# Side-chain changes in a minibinder against a bacterial DUF4911 protein

The target, a bacterial DUF4911 domain-containing protein: MPPLLGPGLVVRRVSVGCEDVVFVRGVIEASEGVGVLFAERGGELVIAAPEALEGALDELVDDLMKELCNEA

The starting 88-residue minibinder: PSNLLKRIKKNFPSEVFDEFVEYGMNRLVELIRQGKADEAIEELLRDPEFQRLRRRLIRKSSSSMPERVVRALISILHFFAVRRVRNQ

Predicted starting complex, target first:
Amino acid sequence: MPPLLGPGLVVRRVSVGCEDVVFVRGVIEASEGVGVLFAERGGELVIAAPEALEGALDELVDDLMKELCNEA
Amino acid sequence: PSNLLKRIKKNFPSEVFDEFVEYGMNRLVELIRQGKADEAIEELLRDPEFQRLRRRLIRKSSSSMPERVVRALISILHFFAVRRVRNQ
Repeated sequence: MPPLLGPGLVVRRVSVGCEDVVFVRGVIEASEGVGVLFAERGGELVIAAPEALEGALDELVDDLMKELCNEA
Repeated sequence: PSNLLKRIKKNFPSEVFDEFVEYGMNRLVELIRQGKADEAIEELLRDPEFQRLRRRLIRKSSSSMPERVVRALISILHFFAVRRVRNQ
């Protein structure tokens, strides 16, 4: 399967509720230099980053999902 | 505090960031409790003290795009304020 983006980039797909999209976009935009919101299809988000920043992107996505999976 | 807020805080002097977040959160929670959740950000942006704190935060930022980061931070605070009201 061809990559969604060219070589040197990695992507992560994140599924969130539609009510959380604005929050997720905000976090990505405030996390300058880590990742870019490449595509948005309702609650299906695609976040892209340079390959060298794969670890940082994974940490960002992990922090995001932990906040959204509020386990009171 | 949230790891997400800690991540963003690195772009700003700690005292300036903490003052901005504290004031913004308190105002947003207050507005949401009054049933003004949909207009809370707009009302916050019109608040003269918040305008002062926002200008100071932007001025002291180490970010290359401080206005974009601060706008995103306001959206994040709104999310946390809504959650805070729901959990009471």

The site lay across two target helices, one contributing Val22, Phe23, Gly26, Val27 and Ala30, the other Leu60, Leu64 and Leu68. Around this nonpolar patch ran the target's acidic Asp20, Glu29, Glu32, Asp63 and Glu67. The binder met it mainly with helices 1 and 5.

All structures and outcomes here were computed, not measured, and real binding may differ. Each candidate was built on the best design so far, called the template. Changes were always in the binder, and target residues are marked as such.

## 1. Positions 63, 71 and 75

The first candidate had alanine in place of Ser63, asparagine in place of Arg71 and lysine in place of Ser75. The loop residue Ser63 had hydrogen-bonded to target Glu32; the other two, on helix 5, had no steady partner. Together the changes strengthened the predicted interaction, and this became the template. Lys75 lay against target Val22, while binder Met65 and Val69 picked up target Glu32 as Ala63 largely released it. No single change could be credited.

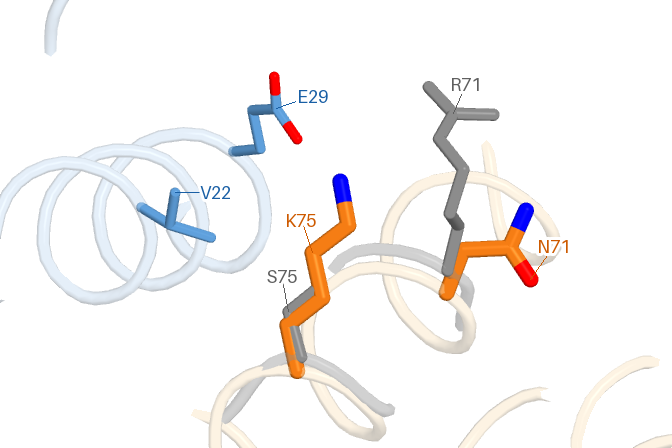
Lysine in place of Ser75 and asparagine in place of Arg71, with old side chains gray, new ones orange, and target Val22 and Glu29 blue. The close-ups each come from a single predicted structure, whose polar contacts are dashed; only those that persist from model to model count as bonds in the text.

## 2. Position 4

Histidine went in place of Leu4, which had rested on target Phe23, Val27, Asp63 and Glu67 from helix 1. Following this change, the binder was predicted to bind more weakly. His4 added target Leu64 and a hydrogen bond to the target Asp63 backbone, but binder Arg7 left target Leu60. A polar ring probably suited this greasy spot poorly.

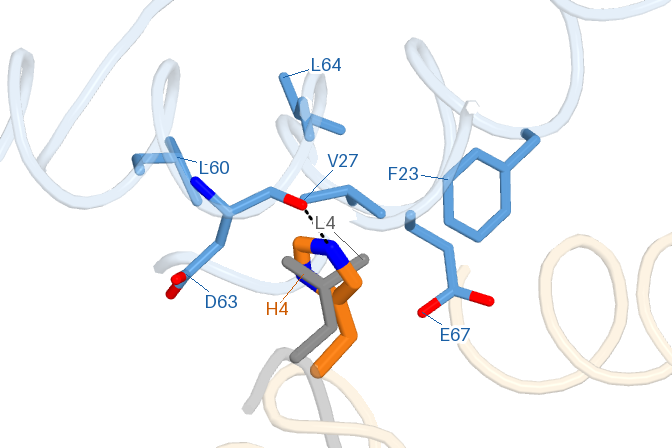
Histidine in place of Leu4, among target Phe23, Val27, Asp63 and Leu64.

## 3. Position 76

Tyrosine was tried in place of Ile76, a helix 5 residue covering target Phe23, Gly26 and Val27. Computed binding came out far weaker than for the template. Tyr76 kept only target Phe23, and other binder residues lost contacts with target Glu29 and Glu32, as though the long ring had propped the helices apart.

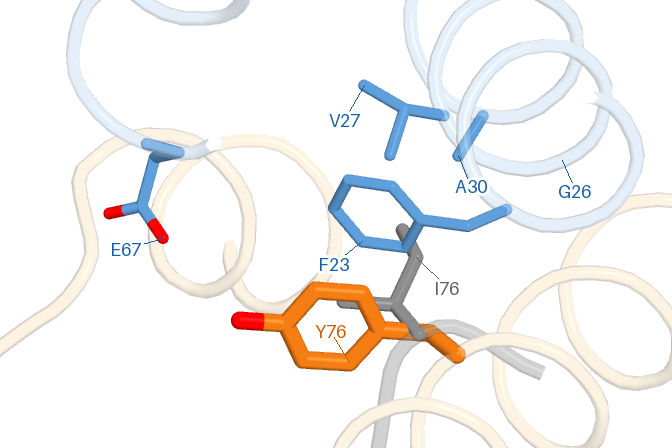
Tyrosine in place of Ile76, with target Phe23, Gly26 and Val27.

## 4. Position 8

Next came histidine in place of Ile8, which had touched target Ala30 from helix 1. Per the model, this probably impaired recognition severely. The complex could not be placed reliably, so no contacts were available to explain the loss.

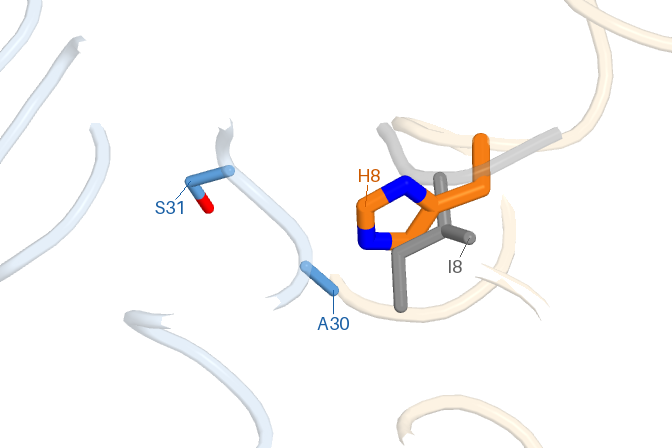
Histidine in place of Ile8, with target Ala30 and Ser31.

## 5. Position 80

This candidate carried valine in place of Phe80, whose ring on helix 5 had leaned on target Glu67. The change greatly weakened the modelled interaction. Val80 scarcely reached that glutamate, and binder Arg83 lost its salt bridge to it. The ring may have held the acid in position for pairing.

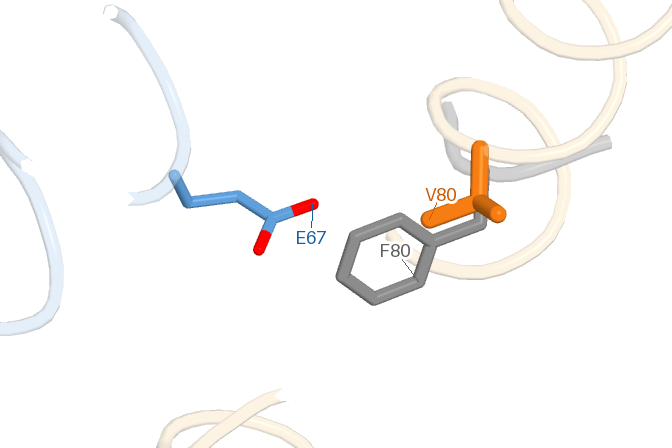
Valine in place of Phe80, beside target Glu67.

## 6. Position 8

Glutamate went in place of Ile8, the partner of target Ala30. Afterward the binder was expected to bind more weakly. Glu8 still met that alanine and added a hydrogen bond to target Ser31, which probably did not repay putting a charge against a methyl group on an acidic target.

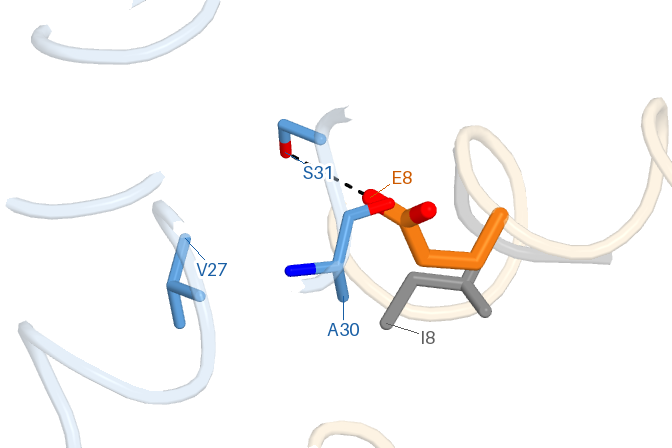
Glutamate in place of Ile8, with target Val27, Ala30 and Ser31.

## 7. Positions 2, 7 and 76

Arginine in place of Ser2 came with valine in place of Arg7 and methionine in place of Ile76. Ser2 had hydrogen-bonded to target Glu67, Arg7 had engaged target Glu59, Leu60 and Asp63, and Ile76 had covered target Phe23, Gly26 and Val27. Predicted binding came out far weaker than for the template. No trustworthy arrangement emerged; removing the salt bridge to target Asp63 may have contributed, but the changes could not be separated.

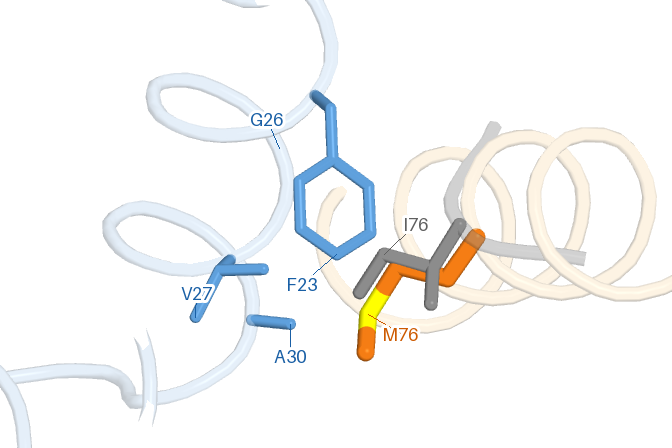
Methionine in place of Ile76, with target Phe23, Gly26 and Val27.

## 8. Position 65

Arginine was put in place of Met65, a loop residue with a backbone hydrogen bond to target Glu32. In the model, recognition probably stayed intact, and the template was kept. Arg65 made the same bond, which presumably depended little on the side chain.

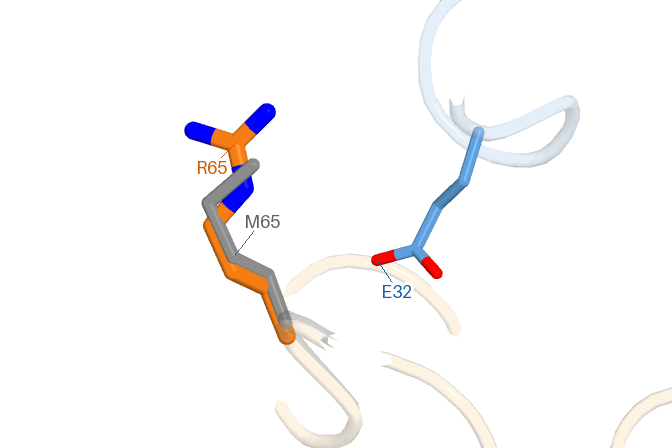
Arginine in place of Met65, beside target Glu32.

## 9. Position 4

Isoleucine went in place of Leu4, against target Phe23, Val27, Asp63 and Glu67. This strengthened the predicted interaction and was carried forward. Ile4 kept those partners and added target Leu64, while binder Phe80 reached target Phe23. Histidine had also reached that leucine, so the benefit probably came from filling the space while staying nonpolar.

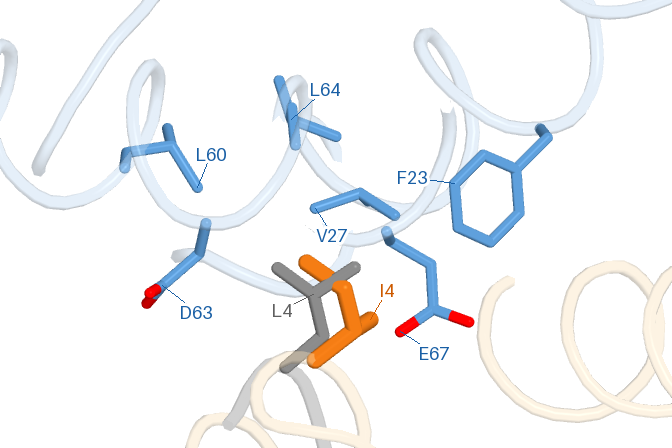
Isoleucine in place of Leu4, among target Phe23, Val27, Leu64 and Glu67.

## 10. Position 75

Leucine was tried in place of Lys75, which in this template only grazed target Glu29. Following the change, the modelled binder held the target more weakly. Leu75 settled on target Val22, but binder Ile4 lost target Phe23. Giving up a positive charge near the acidic rim may have cost more than the packing returned.

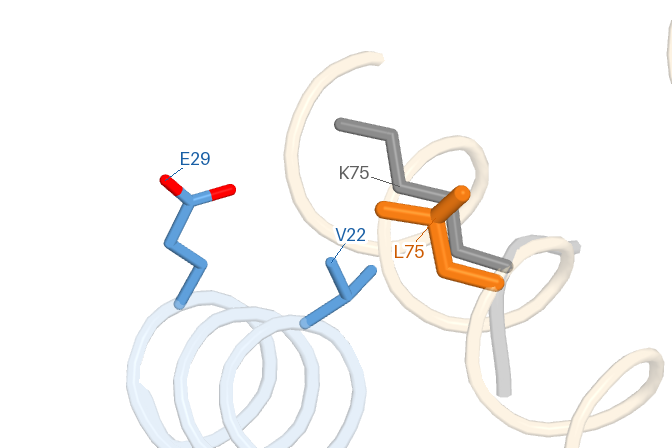
Leucine in place of Lys75, with target Val22 and Glu29.

## 11. Position 72

Proline went in place of Ala72, where helix 5 met target Gly26, Glu29 and Ala30. Computed binding came out about equal to the template's, and alanine stayed. Pro72 kept the same partners, perhaps because it is also compact. Binder Ser64 lost its bonds to target Glu32 and binder Val69 left target Ala30, at no evident cost.

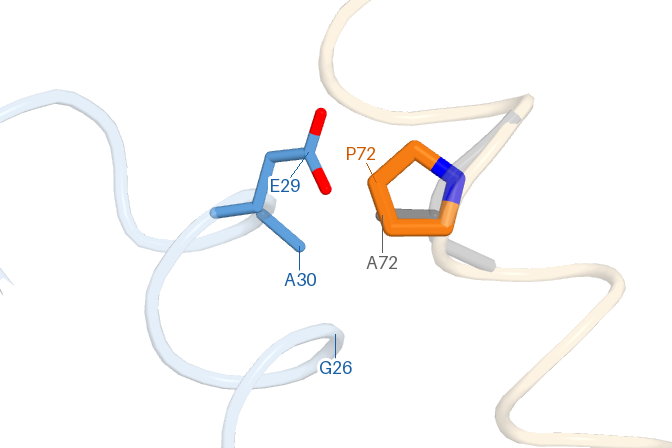
Proline in place of Ala72, facing target Gly26, Glu29 and Ala30.

## 12. Positions 66, 79 and 87

Helix 5 received histidine in place of Pro66, tryptophan in place of Phe79 and valine in place of Asn87. Pro66 had no steady partner, Phe79 lay on target Phe23, and Asn87 brushed target Ala72. Per the model, recognition was probably unaltered, and the template stood. Trp79 kept target Phe23, added target Glu67 and Leu68, and hydrogen-bonded to target Asp20; His66 and Val87 made little or no contact. The binder loop's lost hydrogen bonds to target Glu32 may have offset those gains.

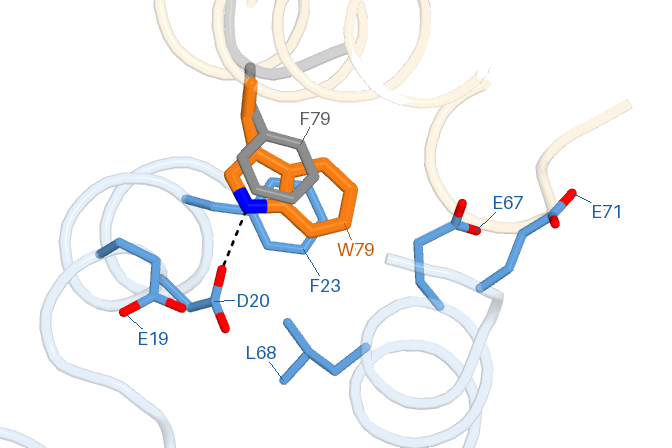
Tryptophan in place of Phe79, among target Asp20, Phe23, Glu67 and Leu68.

## 13. Position 79

Aspartate went in place of Phe79, the ring against target Phe23. This sharply weakened the predicted interaction. Asp79 still touched that phenylalanine, though binder Ile4 no longer did. A carboxylate was probably a poor cover for a nonpolar patch, especially near target Asp20.

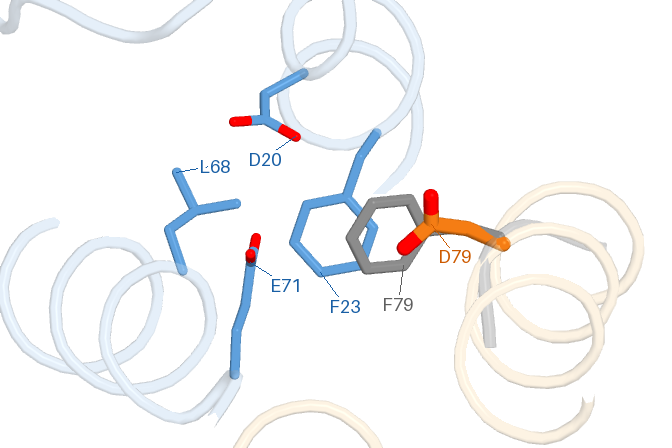
Aspartate in place of Phe79, with target Asp20, Phe23 and Leu68.

## 14. Position 72

Glycine was put in place of Ala72, whose partners were target Gly26, Glu29 and Ala30. Following this change, the binder was predicted to bind more strongly, and it became the template. Gly72 itself hardly met the target, but binder Arg68 gained target Glu29, and binder Lys75 lay across target Val22 and Gly26. Removing the methyl may have let the helices sit closer here, although binder Arg7 and Phe80 lost target Glu59 and Phe23, respectively.

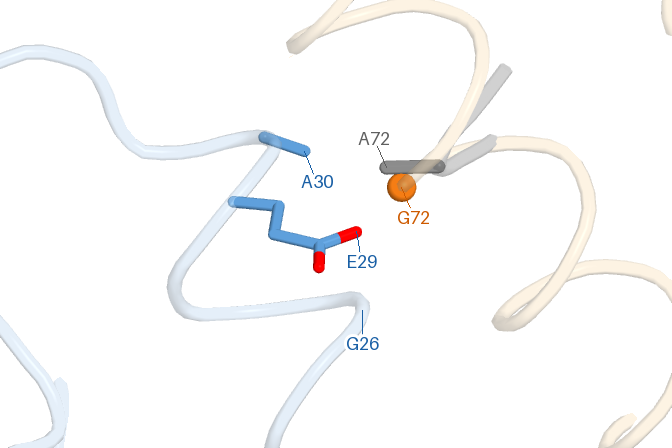
Glycine in place of Ala72, facing target Gly26, Glu29 and Ala30.

## 15. Position 75

Isoleucine went in place of Lys75, which now covered target Val22 and Gly26 and formed a salt bridge with target Glu29. Modelled binding came out far weaker than for the template. Ile75 kept the packing without the bridge, and binder Ile4 lost target Phe23 and Glu67. As with leucine, the missing charge was the likely cause.

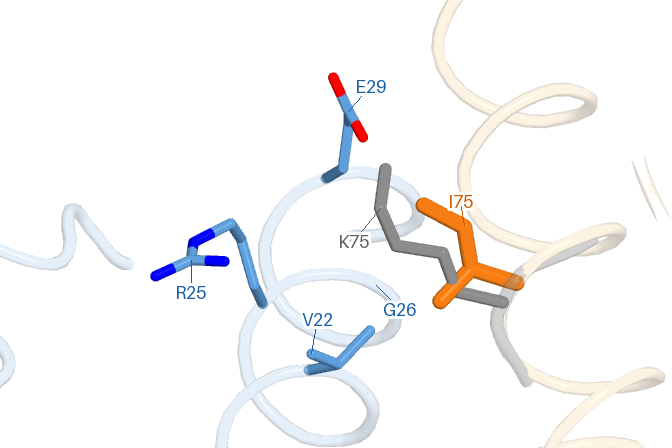
Isoleucine in place of Lys75, with target Val22, Gly26 and Glu29.

## 16. Positions 68, 72 and 83

This candidate had asparagine in place of both Arg68 and Gly72, and lysine in place of Arg83. Arg68 had touched target Glu29, Gly72 had skimmed the facing helix, and Arg83 had bonded to target Glu67 and Asn70. According to the model, the set probably impaired recognition. Asn68 nearly lost target Glu29, and Lys83 held only target Glu67. Asn72 met target Gly26 and Ala30 while binder Lys75 lost its packing, which suggested crowding without isolating a cause.

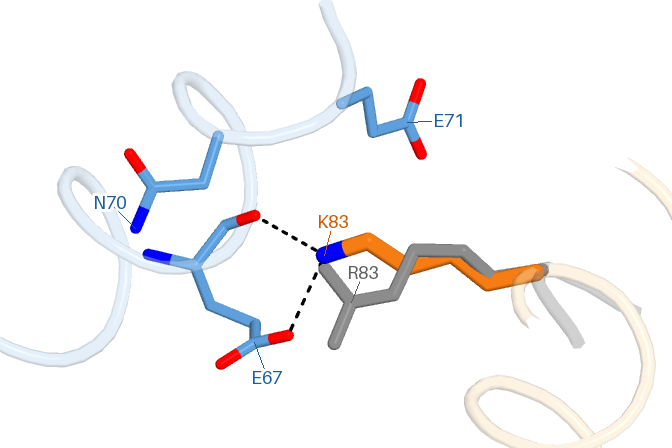
Lysine in place of Arg83, with target Glu67, Asn70 and Glu71.

## 17. Positions 69, 79 and 80

Glutamate went in place of Val69, alanine in place of Phe79 and asparagine in place of Phe80. Val69 had rested on target Ala30 and Glu32, Phe79 on target Phe23 and Leu68, and Phe80 on target Glu67. The combination greatly weakened the computed interaction. Glu69 bonded to the backbone of target Glu32 but brought like charges together. Ala79 lost target Leu68, Asn80 made only glancing contact, and binder Arg83 moved its salt bridge from target Glu67 to Asp20. Repulsion and lost aromatic surface could both have contributed.

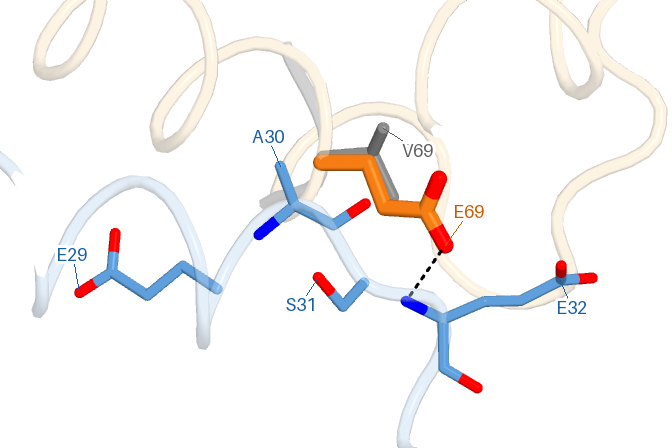
Glutamate in place of Val69, with target Ala30 and Glu32.

## 18. Position 71

Leucine was tried in place of Asn71, which only brushed target Glu29. Afterward the binder was expected to bind more weakly. Leu71 found no steady partner, and hydrogen bonds to target Glu32 and Asp63 were lost elsewhere. The local contacts did not explain the result.

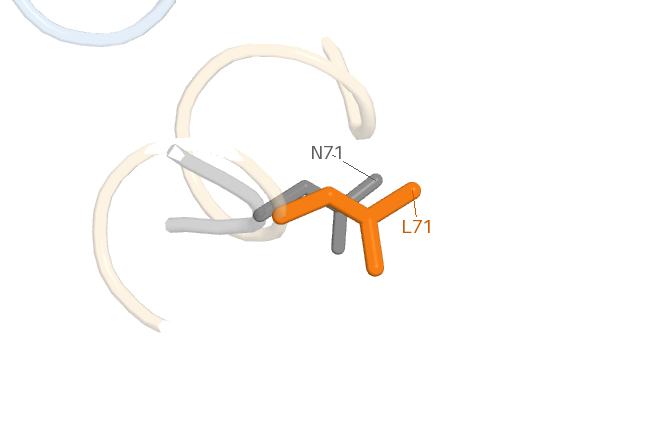
Leucine in place of Asn71, with no target residue near enough to draw.

## 19. Position 8

Tryptophan went in place of Ile8, against target Ala30. Predicted binding came out far weaker than for the template. Trp8 added target Val27 and a hydrogen bond to the target Ala30 backbone, but binder Asn3 lost its bond to target Asp63. The bulky ring may have displaced helix 1.

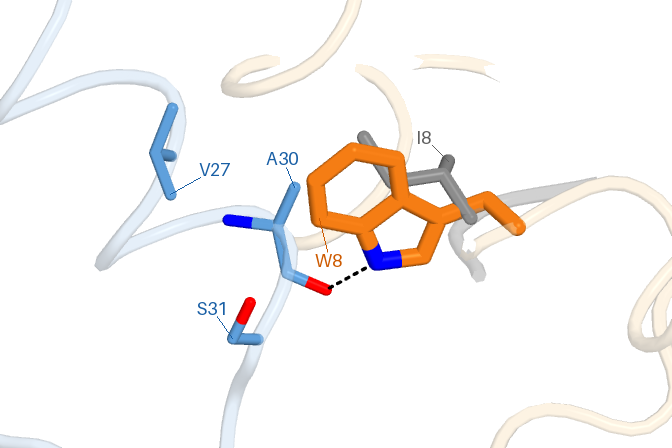
Tryptophan in place of Ile8, with target Val27, Ala30 and Ser31.

## The resulting design

Candidate 14 was the best overall, with predicted binding far better than the start's. It carried Ile4, Ala63, Asn71, Gly72 and Lys75.

Its sequence: PSNILKRIKKNFPSEVFDEFVEYGMNRLVELIRQGKADEAIEELLRDPEFQRLRRRLIRKSSASMPERVVNGLIKILHFFAVRRVRNQ

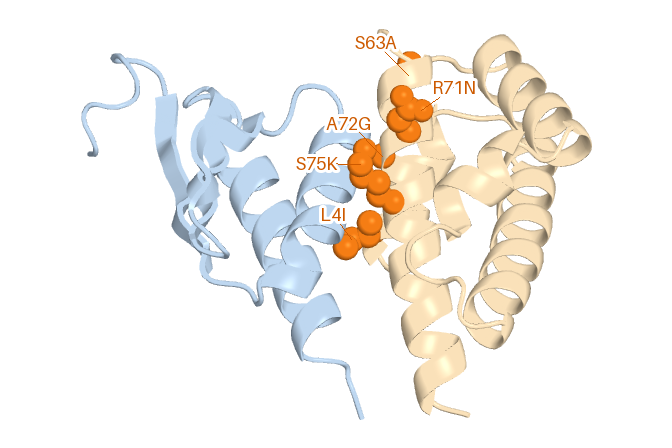
The final complex, with the target pale blue, the binder pale orange and side chains differing from the start as orange spheres.

The predictions favored a closely fitted nonpolar core over target Phe23, Val27 and Ala30: isoleucine at binder positions 4, 8 and 76, and aromatic rings at 79 and 80. Glycine did best at binder position 72, where the helices met. At the rim they favored lysine at 75 opposite target Glu29. The best design also kept binder Arg7 and Arg83 paired with target Asp63 and Glu67, though neither arginine was changed alone.

The predictions disfavored polar or acidic side chains in the core, rings at 8 or 76, a small residue at 80, and nonpolar replacements for Lys75 or Asn71. A new hydrogen bond did not make up for a side chain of unsuitable size or polarity.